Client: How does a nanobody grip a helical surface where greasy side chains lie among acidic and polar ones? My target is an XkdX family protein from Lachnospiraceae.

Target sequence: MNRTYENCKLIIESNRYTYDDMFNKIDLFLMVGRITEAEYVELTGLLTPPEPTPEPEPTDPVTPVEPPAETPSEEPETPVEETV

Starting nanobody: EVQLVESGGGLVQPGGSLRLSCAASGRFDSIRFMAWYRQAPGKGRELVAGIISSGGPVYADSVKGRFTISRDNAKNTLYLQMNSLRPEDTAVYYCVASVMLRPSGGGGIGRPGLYWGQGTLVTVSS

Backbone model:
């Protein structure tokens, strides 16, 4: 029974991971024999790479002002889940 | 097309030392990890030691304190210094690497590839 593989797959399918952190964990699990080579290929193939386009800086010319740490005026970009 | 070339195996007396090398070459962007595994006759393959590029070395309990793994990043070469060798260390030692492969044509994100060397025999015997 491969609980490590099942837990990794669950975390990935739940989208509750960062790419680098999860990939590093999957590397370790293969190395120490907690998952097989086939499972490694599968799990790493499920990861969504964070490929940021080199977006030109959003030179929000920005609120030149607000040094405070917590302004909730961060625009409420509700990430309307239009695809799901 | 990535190749791992192992060397350094041989016959040594108990208590002796050997140093294994594994050089990675070919077309890839980066190495995710490299490791040494071994397989004694009639037994399964087991981890000896490994290095994940974002972390420190990992050792099997049976070799801690006797073996030291290191990597020369400039040469993409993994080393295993084996001291205080015992007869139970007799095995074929395999180098393994996971690398990020460079896509043809440039752009885009590489994909991981897993590669094994051909193995180098270490025999510890009187």
């Amino acid at each position: 029974m491969n609980r490590t593989y099942e837990n990794c797959k669950l975390i990935i399918e739940s989208n509750r991971y960062t790419y680098d952190d999860m990939f590093n964990k999957i590397d370790l699990f293969l190395m120490v024999g907690r998952i097989t080579e086939a499972e490694y290929v599968e799990l790493t193939g499920l990861l969504t790479p964070p490929e940021p386009t080199p977006e030109p800086e959003p030179t929000d010319p920005v609120t030149p002002v607000e040094p405070p740490a917590e302004t909730p005026s961060e625009e409420p970009e509700t990430p309307v889940e239009e695809t799901v | 097309e990535v190749q791992l070339v192992e060397s350094g195996g041989g016959l040594v007396q108990p208590g002796g030392s050997l140093r294994l090398s594994c050089a990675a070459s070919g077309r890839f962007d980066s190495i995710r990890f490299m490791a040494w595994y071994r397989q004694a006759p009639g037994k399964g393959r087991e981890l000896v030691a490994g290095i994940i590029s974002s972390g420190g070395p990992v050792y099997a309990d049976s070799v801690k304190g006797r073996f030291t793994i290191s990597r020369d990043n400039a040469k993409n070469t993994l080393y295993l210094q084996m001291n205080s060798l015992r007869p139970e260390d007799t095995a074929v030692y395999y180098c393994v690497a996971s690398v990020m492969l460079r896509p043809s044509g440039g752009g885009g994100i590489g994909r991981p590839g897993l590669y094994w060397g051909q193995g180098t025999l270490v025999t510890v015997s009187s």

Consultant: It has to cover the hydrocarbon without stranding polar groups away from water or a partner. Here the target mixes F23, L28, L30, M31, V32 and Y40 with polar N24 and acidic D27 and E37. Numbering is sequential along each chain, with no antibody scheme. The structures and outcomes are all computed, so treat them as plausible estimates rather than measurements.

Client: The first design edits the nanobody with S30G, I52L, G106N and G108N. How does it fare?

Consultant: It ranks better and becomes the working design. Only position 52, in CDR2, steadily touches the target, and leucine meets target D27, L28 and M31 just as isoleucine does. Binder S54, V58 and P112 gain packing against target N24, M31 and Y40, respectively. Moving the side chain's branch outward may improve the fit, though the other edits could contribute.

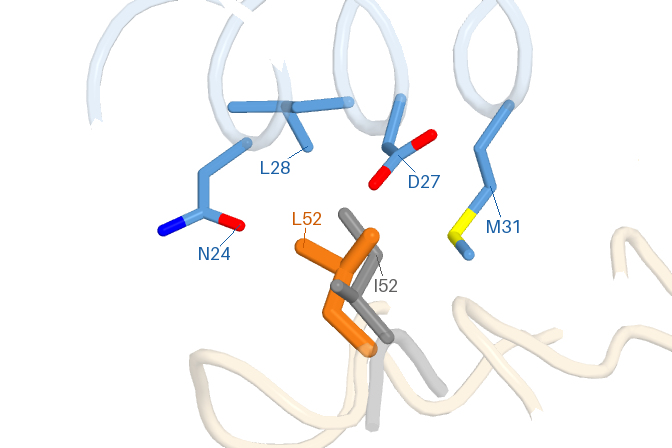
I52L beside target N24, D27, L28 and M31, with the old side chain gray, the new one orange and target residues blue. The close-ups each come from a single predicted structure, whose polar contacts are dashed; the text counts only contacts that most of the models share.

Client: What about R32K, A35V, I51V and P112G?

Consultant: That set is strongly disfavored by the calculation. In the working design, R32 of CDR1 lies against target F23, hydrogen-bonds to N24 and forms a salt bridge with D27. Binder A35 touches target M31, which I51 only grazes, while P112 of CDR3 covers target F23, Y40 and T44. The variant cannot be placed reliably, so any disruption of these contacts is an inference.

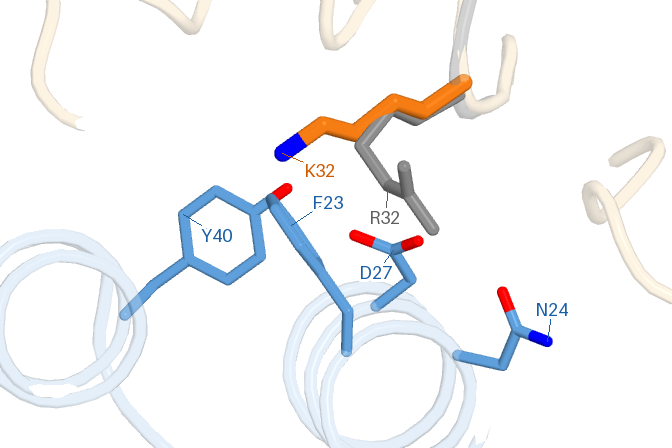
R32K overlaid on the earlier pose, near target F23, N24 and D27.

Client: And R32L, F33S, P112Q and L114E?

Consultant: It ranks far worse, with no dependable binding geometry. Leucine cannot supply arginine's polar bonds, and serine lacks the ring that binder F33 lays across target D27, L30, M31 and Y40. Glutamate at 114 would put an acid where leucine touches target E37. Any of these could hurt, as could replacing the proline.

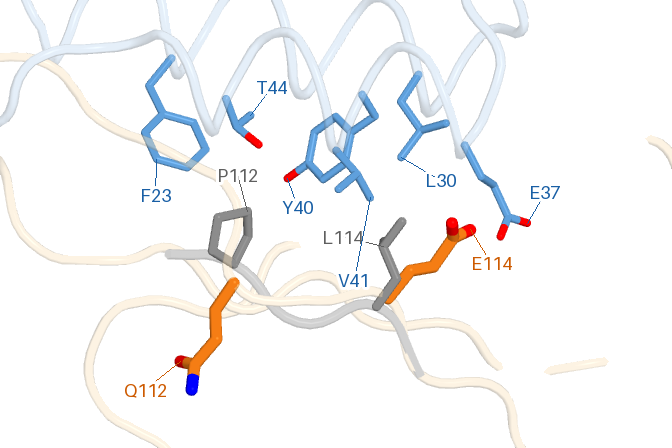
P112Q and L114E overlaid on the earlier pose, near target F23, E37, Y40 and T44.

Client: What happens with D29Y, P103V, G107P and L114V?

Consultant: The combination is computed to be favorable, and all of it is carried forward. The shorter valine at 114, in CDR3, stays against target E37 and Y40 but no longer reaches L30, and binder F33 loses target Y40. The other edited positions have no lasting target contact. The contacts don't explain the gain; a change in loop shape or stiffness might.

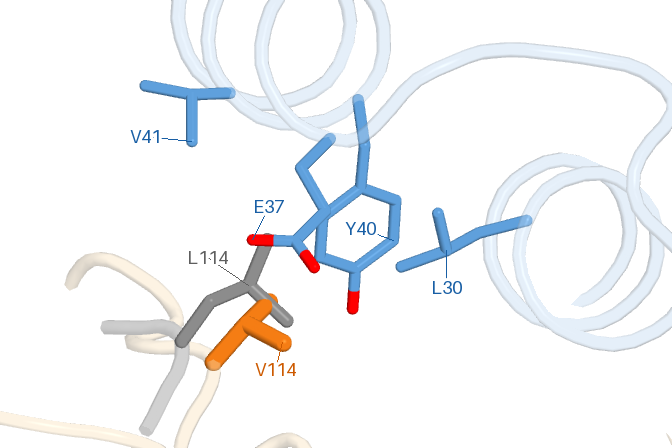
L114V with target L30, E37, Y40 and V41.

Client: Suppose that working design takes R32K and V114I.

Consultant: The pair is predicted to be severely damaging. Lysine still rests on target F23 and D27, but the hydrogen bond to N24 and the salt bridge to D27 disappear. Binder S54 also leaves target N24, although some packing appears elsewhere. Since isoleucine keeps valine's partners, suspicion falls on R32K: positive charge alone may not replace arginine's flat guanidinium group, which donates hydrogen bonds in several directions.

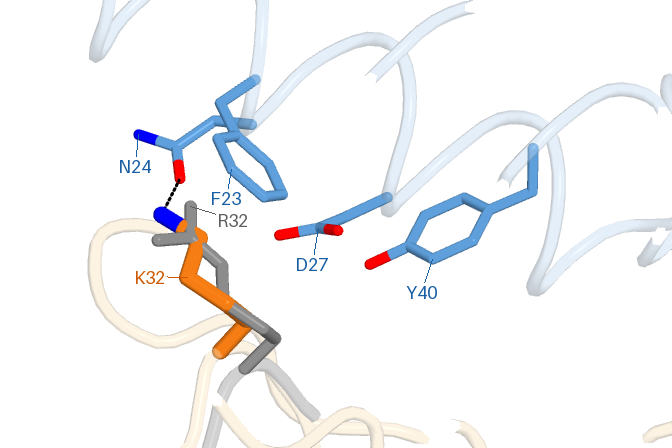
R32K with target F23, N24, D27 and Y40.

Client: How about R32Y, F33Y, L52I and M100L?

Consultant: This design ranks far worse, and its placement is uncertain. Tyrosine at 32 cannot form the salt bridge, while tyrosine at 33 adds a hydroxyl that may fit poorly near target L30 and M31. The side chain at binder 100, which touches target F23, changes shape too, as does that at 52. Their effects cannot be separated.

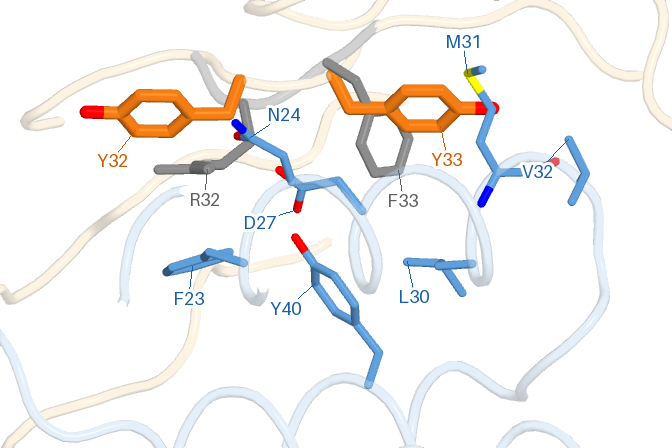
F33Y and R32Y overlaid on the earlier pose, near target F23, N24, D27, L30 and M31.

Client: What do S98D and P112I do?

Consultant: They are computed to be highly unfavorable. Aspartate at 98, in CDR3, keeps serine's hydrogen bond to target Y40 but sits near target D27, where like charges probably repel. Isoleucine at 112 retains target F23 and Y40 while losing T44. The nanobody shifts, and its M100 and V114 come away from target F23 and Y40, respectively.

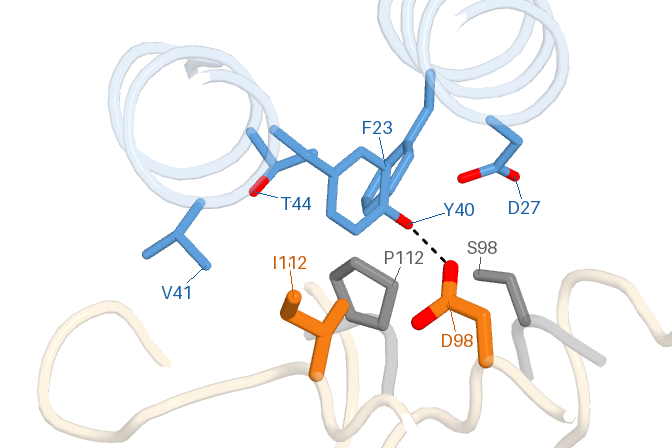
P112I and S98D with target F23, D27, Y40 and T44.

Client: And R32F with G50M?

Consultant: The calculation strongly disfavors them and gives no trustworthy arrangement. Phenylalanine offers nothing polar to target N24 or D27. Binder G50, in CDR2, only brushes target M31, and a long side chain there might crowd it.

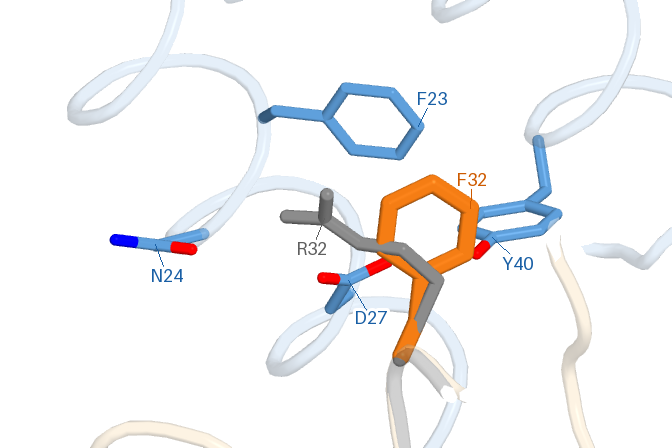
R32F overlaid on the earlier pose, near target F23, N24 and D27.

Client: What comes of N108I and V114L?

Consultant: The design ranks worse. Leucine regains target L30 alongside E37 and Y40, and the binder moves, while position 108 stays without a steady partner. Touching more of the target need not mean fitting it better, though an exposed isoleucine could also carry a cost.

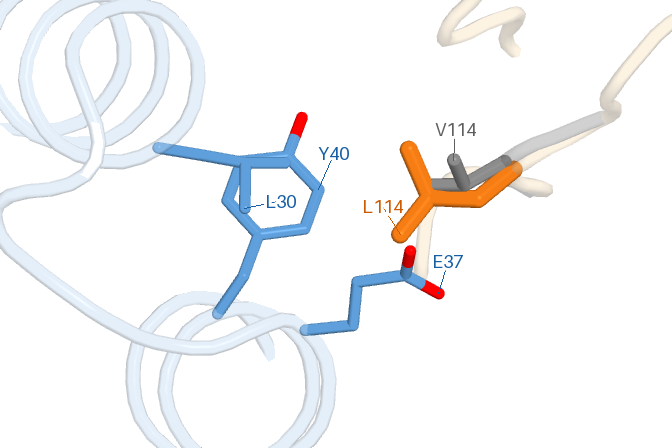
V114L near target L30, E37 and Y40, with the old binder overlaid on the new pose.

Client: How do L52Y and V58L fare in CDR2?

Consultant: They are computed to be unfavorable. Tyrosine keeps target L28 and M31 but loses D27, and leucine at 58 trades target M31 for L28. Both side chains grow, which may spoil a snug arrangement around the methionine.

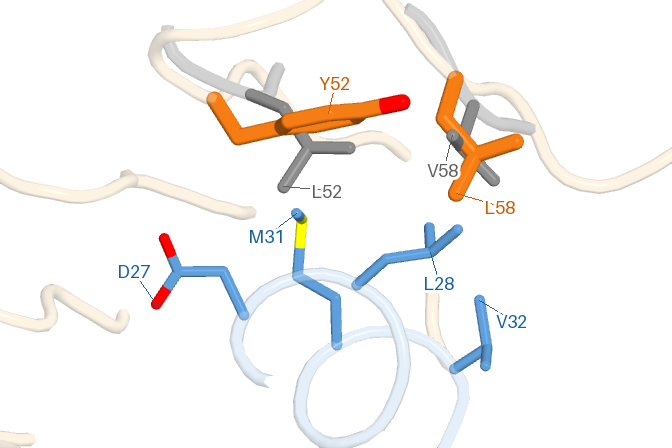
L52Y and V58L with target D27, L28, M31 and V32.

Client: What about R32M and L52W?

Consultant: That pair is predicted to be very damaging, and no reliable complex emerges. Methionine is long and flexible but has no charge to offer target D27. Tryptophan may also be too bulky for leucine's place against target D27, L28 and M31.

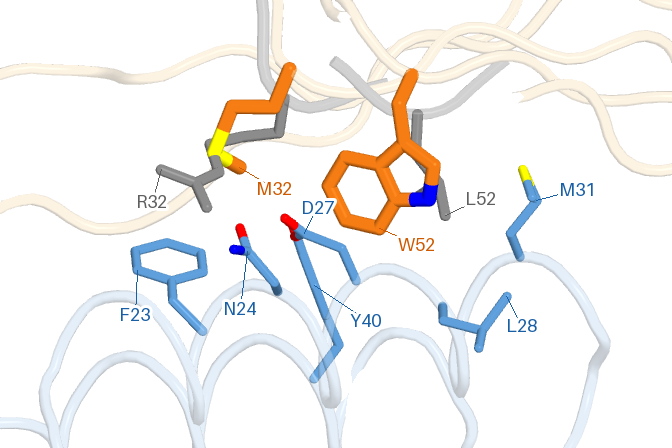
R32M and L52W overlaid on the earlier pose, near target N24, D27, L28 and M31.

Client: Take R32Y, G50A, S54M and S98M together.

Consultant: Together they rank far worse. In a shifted pose, binder M54 spreads over target Y19, D20, F23 and N24, with a backbone hydrogen bond to N24, and binder A50 meets target M31. But tyrosine at 32 keeps only target F23, and methionine at 98 drops the hydrogen bond to target Y40. Binder A35, L47 and L52 also lose some packing. The new contacts apparently cannot repay these losses.

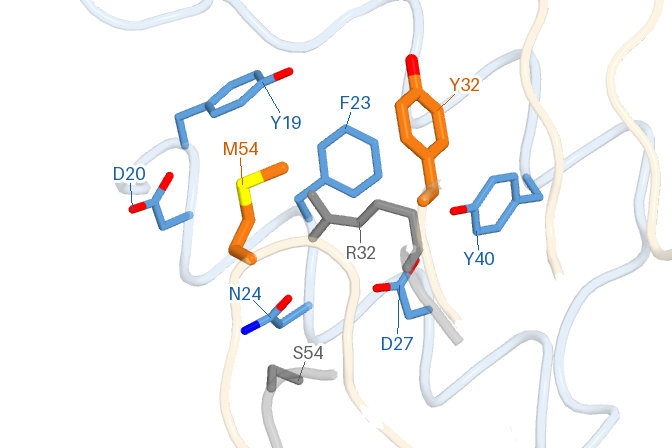
R32Y and S54M with target Y19, D20, F23, N24 and D27.

Client: And R102A with N108G?

Consultant: They are predicted to be tolerated, ranking about the same, and the working design stays as it is. Neither CDR3 position holds on to the target before or after, which fits the lack of effect.

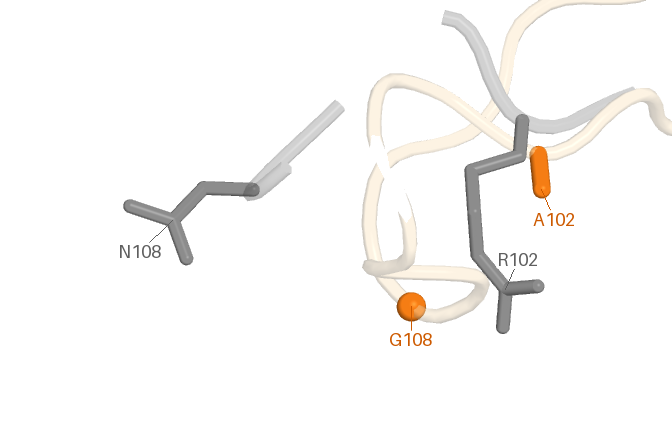
N108G and R102A, with the old binder overlaid on the new pose.

Client: What of L52I, R102P, N108G and V114L?

Consultant: This set is disfavored by the calculation. Isoleucine at 52 keeps the same partners, leucine at 114 adds target L30, and positions 102 and 108 remain unengaged. Binder F33 regains target Y40, while binder S54 loses target N24. Restoring the starting residues at 52 and 114 may be the cost, consistent with earlier designs, but the proline could also alter the loop.

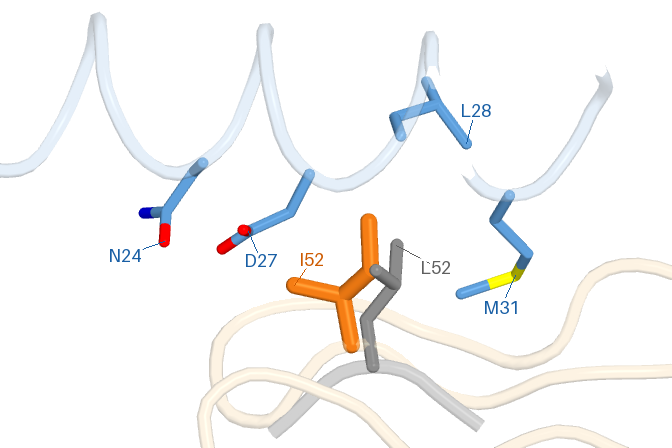
L52I with target N24, D27, L28 and M31.

Client: How does F33I with G50M turn out?

Consultant: It is computed to be strongly unfavorable, with no credible placement. Isoleucine probably cannot match the flat ring's coverage of target D27, L30 and M31, and methionine at 50 may again intrude. Binder R32 is intact here, so keeping it is not sufficient.

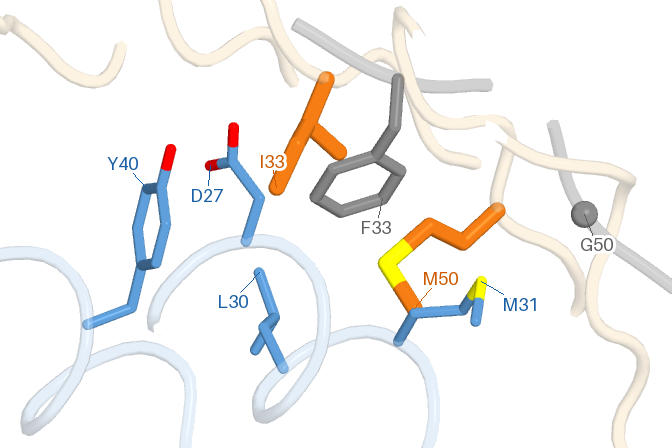
F33I and G50M with target D27, L30, M31 and Y40.

Client: What about S98V and G110L?

Consultant: They are predicted to be advantageous, and both enter the working design. Valine gives up serine's hydrogen bond to target Y40 but still lies against that residue as the binder repositions. A compact, uncharged hydrocarbon may suit this aromatic neighbor. Position 110 has no steady target contact either way, yet replacing glycine could reshape CDR3, so the credit belongs to the pair.

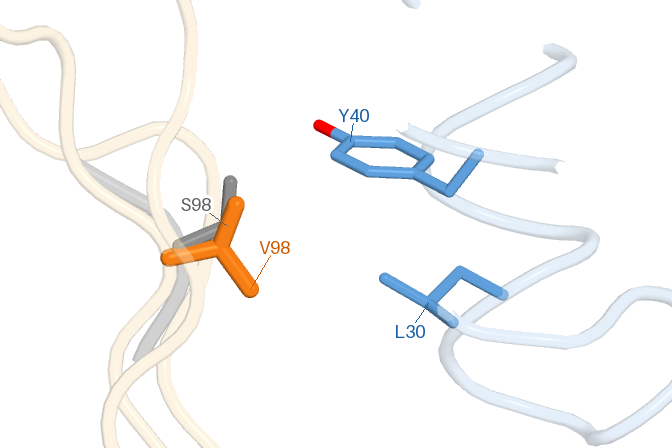
S98V with target L30 and Y40.

Client: And F33L, A35V, V58I and P112Q?

Consultant: That design ranks far worse and is set aside. Leucine at 33 loses target L30, while positions 35 and 58 stay on target M31. Glutamine at 112 keeps target F23 and Y40 and hydrogen-bonds to T44, and binder Y37 gains a bond to the backbone of target L30. However, the pose changes, parting binder L47 from target M31 and binder M100 from target F23. The added hydrogen bonds seem not to offset the lost packing.

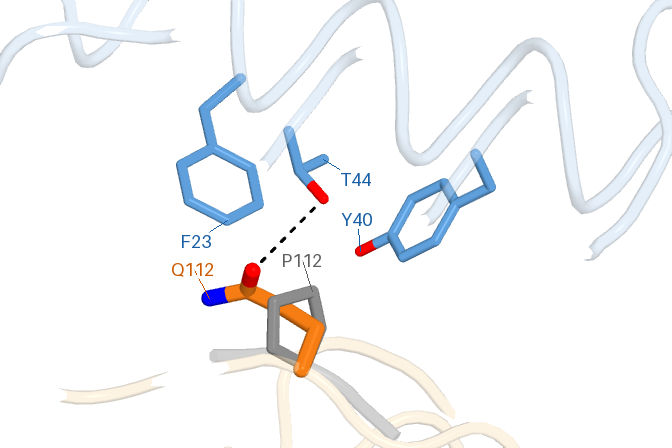
P112Q near target F23, Y40 and T44, with the old binder overlaid on the new pose.

Client: Which design comes out best overall?

Consultant: The one carrying D29Y, S30G, I52L, S98V, P103V, G106N, G107P, G108N, G110L and L114V. It ranks far better than the start, and its interface is predicted with confidence.

Final sequence: EVQLVESGGGLVQPGGSLRLSCAASGRFYGIRFMAWYRQAPGKGRELVAGILSSGGPVYADSVKGRFTISRDNAKNTLYLQMNSLRPEDTAVYYCVAVVMLRVSGNPNILRPGVYWGQGTLVTVSS

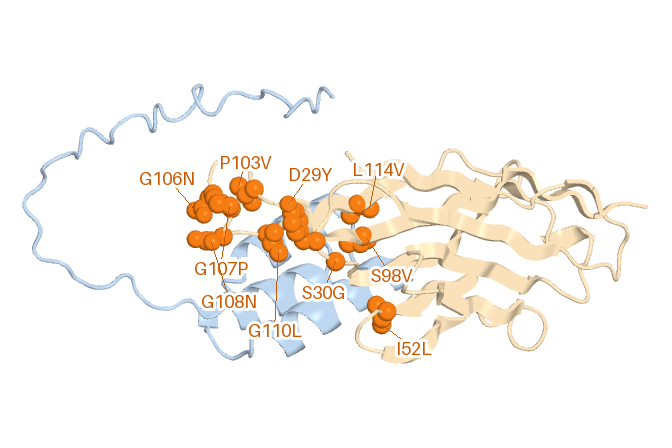
The final complex, with the target pale blue, the binder pale orange and side chains that differ from the start as orange spheres.

Client: So what does this target want from a binder?

Consultant: The predictions favor a polar anchor beside closely fitted hydrophobic packing. Binder R32 supplies the anchor, bonding to target N24 and D27. Every design replacing it ranks far worse, even with lysine, although each carries other edits too.

Around target M31, they favor the binder's aromatic F33, small A35 and aliphatic L52 and V58, with G50 left small. The framework joins in: L47 covers target M31 and V32, Y37 bonds to the backbone of target M31, and W116 bonds to target E37. In CDR3, the favored design sets compact V98 and V114 against target Y40, M100 against target F23, and P112 across target F23, Y40 and T44.

They disfavor designs that put acids near target D27 or E37, add bulk at binder 50 or 52, or replace binder F33 or P112. These preferences are inferred from grouped edits, but together they favor preserving the anchor and the fit over simply adding contacts.